Q: A phenylalanine stands out on a loop at one end of this otherwise largely helical site. It belongs to our target, the excreted virulence factor EspC from Rhodococcus, and the binder is a three-helix miniprotein of 76 residues.

Target: MADTIRADIDELLSLSKDFQGIAGRIGRIDTRSISVGAAEGFPGGAAVVEALAAVESASQRAVSLLADRAWSTSDTIDRVAADYENTDEYFAAGLAQAVPE

Starting binder: SLLEIKKELKELLEKARIALENYAKEIGVNPKYTEALYEFVKGIVDEIISYIDVIYLPENGGEVKEVKKIAEKLLQ

Computed backbone of the complex, before any changes:
Amino acid sequence: MADTIRADIDELLSLSKDFQGIAGRIGRIDTRSISVGAAEGFPGGAAVVEALAAVESASQRAVSLLADRAWSTSDTIDRVAADYENTDEYFAAGLAQAVPE
Amino acid sequence: SLLEIKKELKELLEKARIALENYAKEIGVNPKYTEALYEFVKGIVDEIISYIDVIYLPENGGEVKEVKKIAEKLLQ
Repeated sequence: MADTIRADIDELLSLSKDFQGIAGRIGRIDTRSISVGAAEGFPGGAAVVEALAAVESASQRAVSLLADRAWSTSDTIDRVAADYENTDEYFAAGLAQAVPE
Repeated sequence: SLLEIKKELKELLEKARIALENYAKEIGVNPKYTEALYEFVKGIVDEIISYIDVIYLPENGGEVKEVKKIAEKLLQ
């Protein structure tokens, strides 16, 4: 019983770290390379410059939302794991008080 | 929302493809160079969309086992 609860908590903590790693991968997506130097590289290419800037802007918004979602998921998992630990800790504390010294 | 941004990204990427193609035709640039730039940009956008497709699915209050499957897909 207690070993099964501890294993569930350890799995949740590992999962939380997985989402932290996912947030880091998302944050390293190089969206700024999409439009860098476009104006100088495409003389007479106002339509190209505008199109690449729009892609970059939407990509930056998507990356920000994705990273926020991954961090929020990690935070939620940490709270679930902490709730399990507090429940197990309260049970152990109650048992210790019930046992005479 | 992430679904609306995914739709916007696909639409904007197609507009960028057309703009690059038209530029190469108008200016006479070898299309090899504009096509290479398009593939670079598409690679970045496709990576973003792959995260959207997986991370969006669990919003419906998924169980721990569903969240674990999502993390596994995103990490592979």

How should I read the results?

A: Every structure and every effect on binding here is a model's plausible estimate, not a measurement. Each step mutates the binder and is compared with the incumbent, the best design so far.

Q: What does A16S+Y56F do?

A: It is predicted to be tolerated, and the starting design remains the incumbent. In helix 1, residue 16 only grazes the target's A51, L52 and V55, before and after. Residue 56 in helix 2 likewise just brushes target R69. Gaining or losing a hydroxyl probably matters little with so little contact.

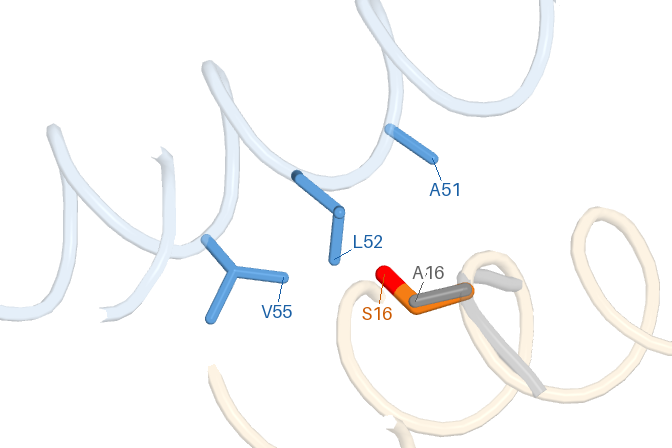
A16S beside A51, L52 and V55, with the old side chain gray, the new one orange and target residues blue. Throughout, dashed lines are the polar contacts of just the one model drawn; some don't hold up in repeat predictions, and the text doesn't count them.

Q: And L9P+Y51R+E59T+L74F?

A: This set is predicted to be severely damaging and is discarded. Binder Y51, in helix 2, lies against the target's hydrophobic I22, I26, I29 and L66. Arginine gives that up and brings a positive charge near target R25. E59T loses a salt bridge to target R69, and proline may distort helix 1. F74 adds contact with target I26, but any benefit is outweighed.

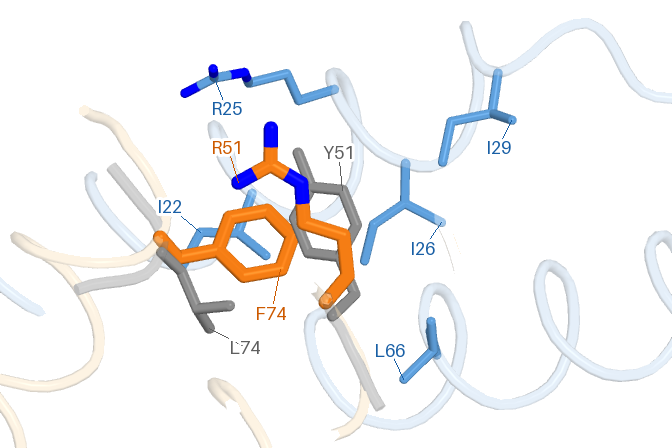
Y51R and L74F with target I22, R25, I26, I29 and L66.

Q: How about A16I+L20E+E47F+E59D?

A: Again the change is predicted to be severely damaging. I16 fits more closely against the target's A51, L52 and V55, and F47 still meets its I29. However, L20E in helix 1 withdraws a hydrophobic partner from target F42, the loop phenylalanine, and V48. The shorter D59 hardly reaches target R69. Either loss could contribute.

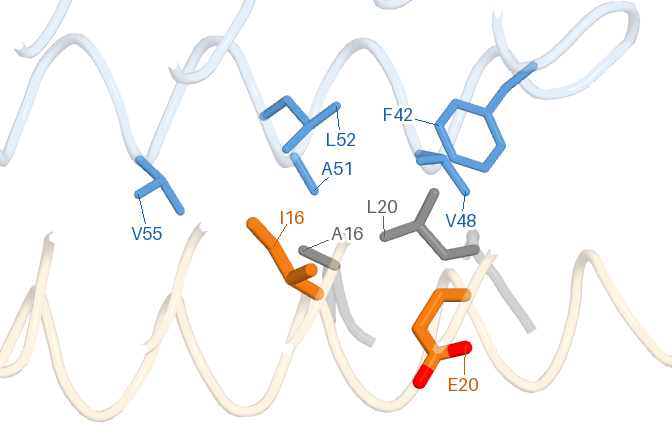
A16I and L20E with target F42, V48, A51, L52 and V55.

Q: What comes of L13M+V67T?

A: The pair is predicted to be tolerated, without displacing the incumbent. M13 in helix 1 makes fuller contact with target V55. In helix 3, threonine has much the same shape as valine and keeps the contacts with target L15 and F19.

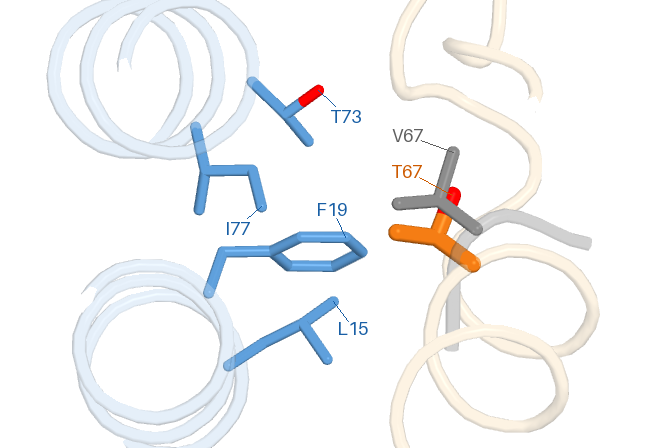
V67T among target L15, F19, T73 and I77.

Q: What about I5L+L12Y+K15A+F40H?

A: Together they are predicted to be advantageous, and this becomes the incumbent. Along helix 1, L5 adds target L65 to its contacts with R61 and A62, while the larger Y12 extends from target A54 and V55 to A58. Residue 15 stays marginal. In helix 2, H40 hydrogen-bonds to target S33, which phenylalanine's side chain cannot do. Broader coverage and the new bond may both help, but no single mutation can take the credit.

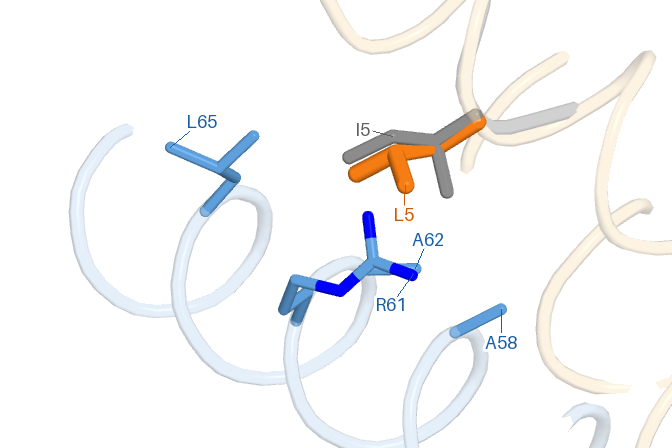
I5L beside target A58, R61, A62 and L65.

Q: How does V41F+E47M+I52Q+L75H fare?

A: It is predicted to be heavily damaging and is dropped. In helix 2, F41 reaches target L52 as well as I34, and M47 stays on target I29. But polar Q52 scarcely meets target L66, and H75 in helix 3 lets go of target D18 and I22. The bond from binder H40 to target S33 also disappears. Lost hydrophobic contact is a plausible cause, as is crowding by F41.

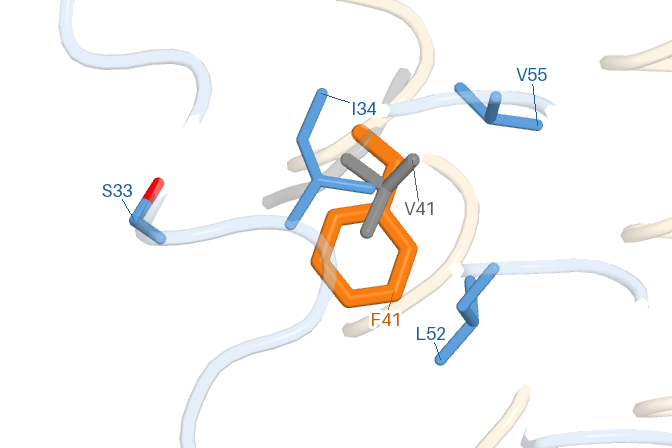
V41F with target S33, I34, L52 and V55.

Q: And I27N+V67I?

A: Both together are predicted to be tolerated, so the incumbent stands. Residue 27 in helix 1 has no lasting target contact in either form. I67 loses touch with target I77 but keeps L15 and F19, which seem to accept a slightly larger neighbor.

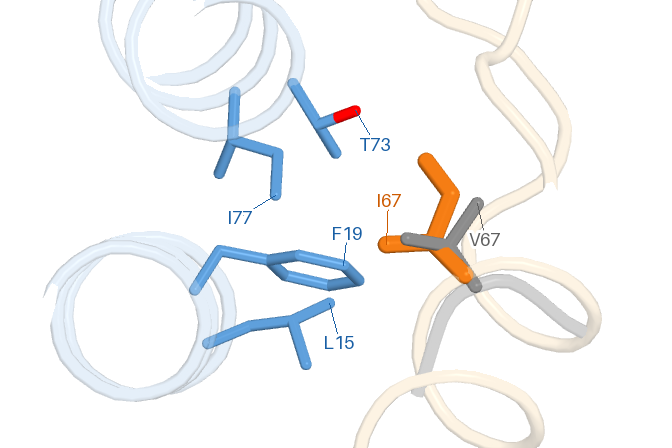
V67I near target L15, F19, T73 and I77.

Q: What happens with I55T+K68V?

A: This is predicted to be tolerated, with no real gain. T55 in helix 2 keeps target R69 but loses L66. V68 in helix 3 keeps target L15 but forfeits the salt bridge to E11. Neither lost contact appears essential.

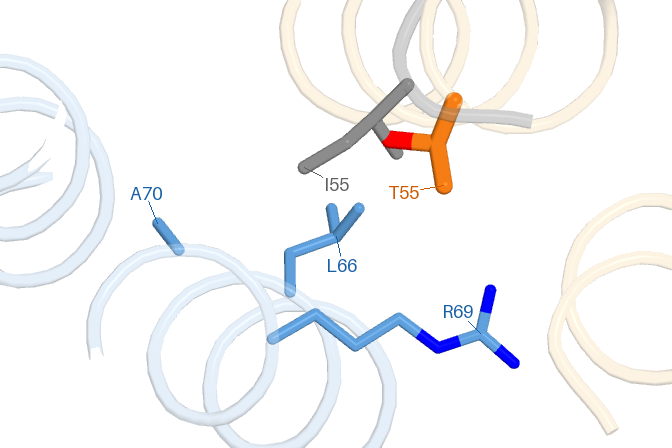
I55T beside target L66, R69 and A70.

Q: What of H40Y+P58A?

A: The pair is predicted to be advantageous and is carried forward as the incumbent. Y40 retains the hydrogen bond to target S33 and also rests against that residue. Farther along helix 2, P58 has no steady partner, whereas A58 meets target F19, as binder V54 now does too. Removing proline may let the helix settle closer, though the two mutations' effects cannot be separated.

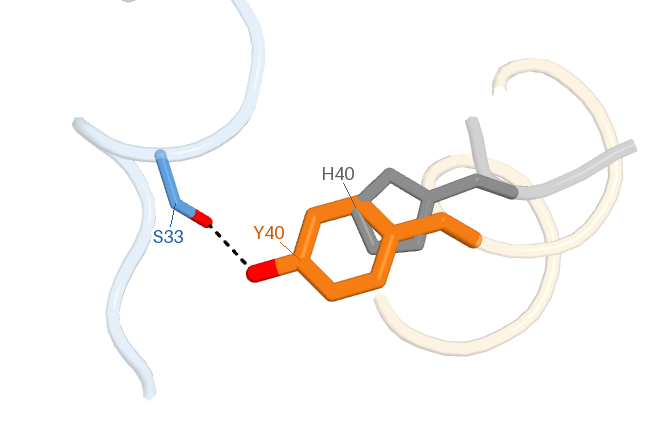
H40Y next to target S33.

Q: How about K68N+E72R?

A: These helix 3 mutations are predicted to be tolerated and are not kept. N68 hydrogen-bonds to target E11 and S14. R72 replaces a like-charge encounter with target D18 by a salt bridge, although binder K65 loses its own bridge to target E11. Exposed polar contacts compete with water, which may explain the lack of gain.

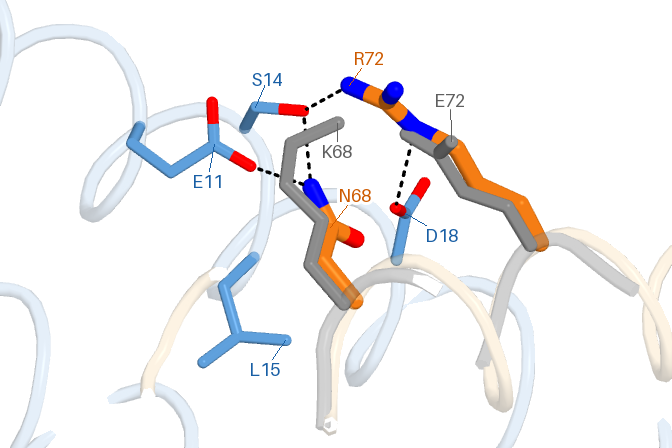
K68N and E72R with target E11, S14, L15 and D18.

Q: And K65M+V67I?

A: This pair is predicted to be tolerated too, leaving the incumbent in place. M65 in helix 3 touches target E11 without lysine's salt bridge, again suggesting that bridge is dispensable. I67 preserves the contacts with target L15 and F19.

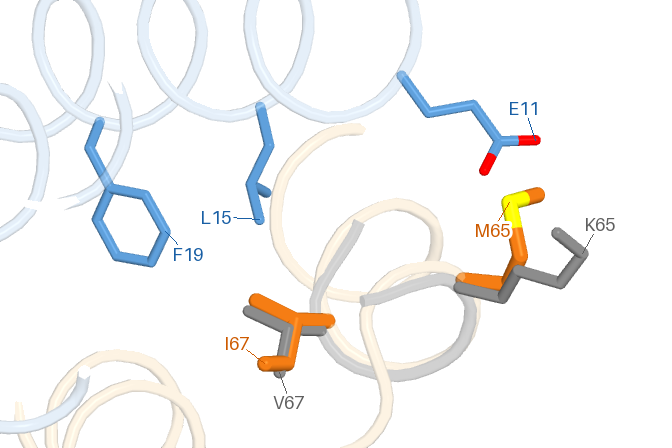
V67I and K65M with target E11, L15 and F19.

Q: What does L13K+I44L+I48T+Y51F do?

A: The combination is predicted to be damaging and is set aside. In helix 2, I48 sits against target I29, S59 and V63, while the smaller, polar T48 makes only glancing contacts. F51 keeps target I22, I26 and I29 but loses R25. L44 gains neighbors, and residue 13 stays peripheral. Poorer filling at 48 is a reasonable suspect, though it is not isolated.

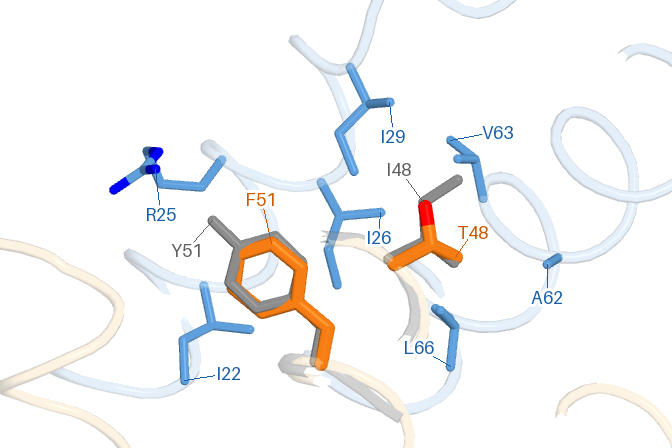
Y51F and I48T with target I22, R25, I26, I29, A62, V63 and L66.

Q: What about Y12R+Q76F?

A: It is predicted to be tolerated, and the incumbent is unchanged. R12 loses target A58 but still lies along A54 and V55, presumably using its long hydrocarbon stem. The binder's terminal residue 76 only skims target R25 either way.

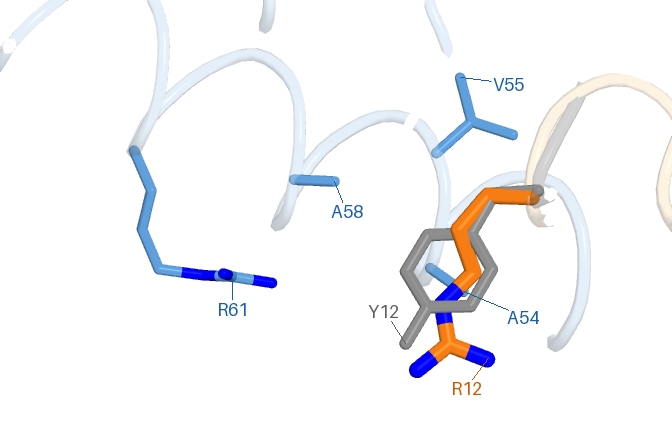
Y12R beside target A54, V55, A58 and R61.

Q: How does L5T+Y12L+V54L+V64R turn out?

A: The set is predicted to be tolerated but is not adopted. Binder T5 gives up target L65, and binder L12 gives up target A58. Meanwhile L54 adds target I22, and R64 in helix 3 forms a salt bridge to target E11 as binder K65 loses one. Gains may offset losses, or these contacts may simply matter little.

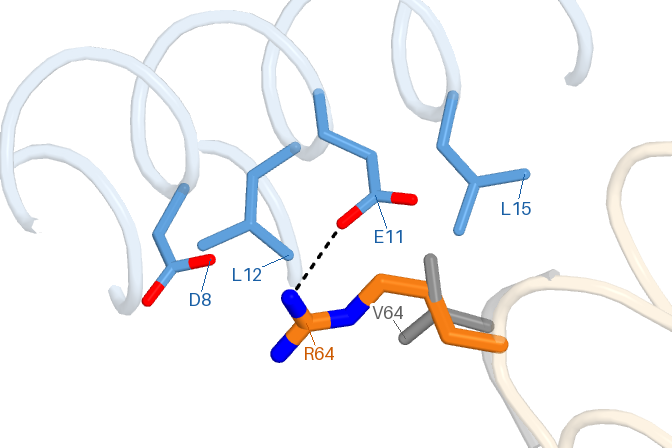
V64R with target D8, E11, L12 and L15.

Q: And Y23H+L37Y+I44P+K65L?

A: These are predicted to be damaging, so the incumbent stays. In helix 1, Y23 covers target F42 and hydrogen-bonds to the backbone of P43. H23 bonds to target G45 instead and leaves F42, which Y37 in helix 2 also hardly touches. P44 nearly loses target I34 and may bend the helix, and binder Y40 parts from target S33. L65 loses the salt bridge to target E11, a loss tolerated earlier, so the trouble more likely lies around F42 and I34.

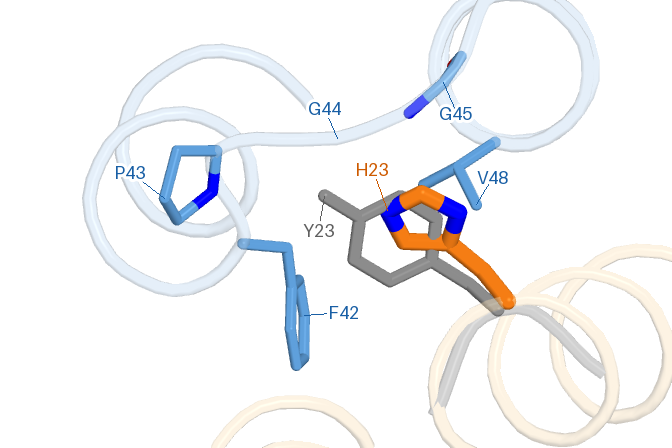
Y23H with target F42, P43, G44, G45 and V48.

Q: What comes of A15I+K68E?

A: The pair is predicted to be tolerated, with the incumbent retained. Residue 15 still only grazes target A51. E68 keeps touching target E11 and L15, but loses the hydrogen bond to S14 and puts a negative charge beside E11. The contacts do not explain why this costs so little.

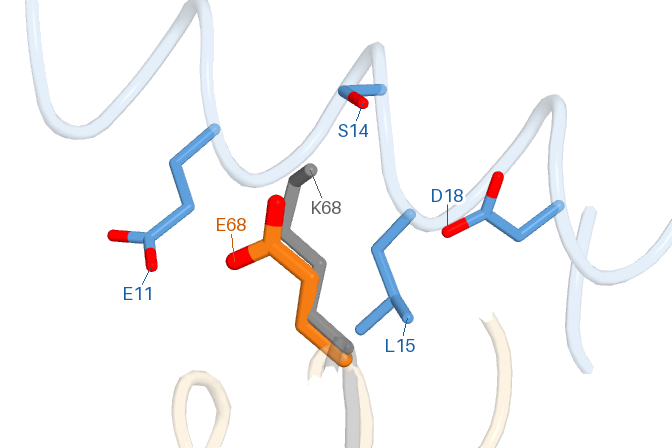
K68E beside target E11, S14, L15 and D18.

Q: Which design is best overall?

A: The one carrying I5L+L12Y+K15A+F40Y+P58A. It is predicted to be strongly advantageous relative to the start, and its interface is modelled with confidence.

Final binder: SLLELKKELKEYLEAARIALENYAKEIGVNPKYTEALYEYVKGIVDEIISYIDVIYLAENGGEVKEVKKIAEKLLQ

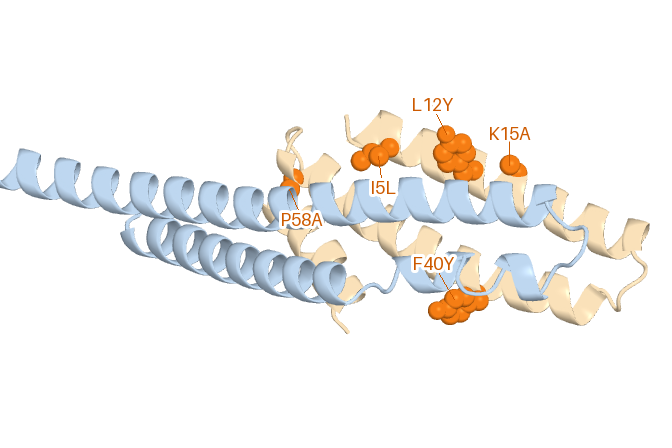
The final complex, with the target pale blue, the binder pale orange and side chains that differ from the start as orange spheres.

Q: So what does this target want from a binder?

A: The predictions favor broad hydrophobic coverage, though mutations made in groups leave individual roles uncertain. Binder L20, Y23 and L37 surround target F42, with the tyrosine also bonding to the loop backbone. Aliphatic side chains at binder 41, 44, 48 and 52 cover target I34, I29, V63 and L66, while Y51 spans the patch from I22 to I29. Binder L9 and L75 add nonpolar contact, and E59 pairs with target R69. The favored designs also have an aromatic hydrogen-bonding residue at 40 facing target S33, and the best has alanine at 58 against target F19.

Binder positions 5, 12, 15, 67 and 68 accept varied side chains, and rearranging charges near target E11 and D18 brings no predicted gain. The models argue against prolines within the contacting stretches of helix, polar or charged replacements at 20, 48, 51 and 52, and anything that uncovers target F42.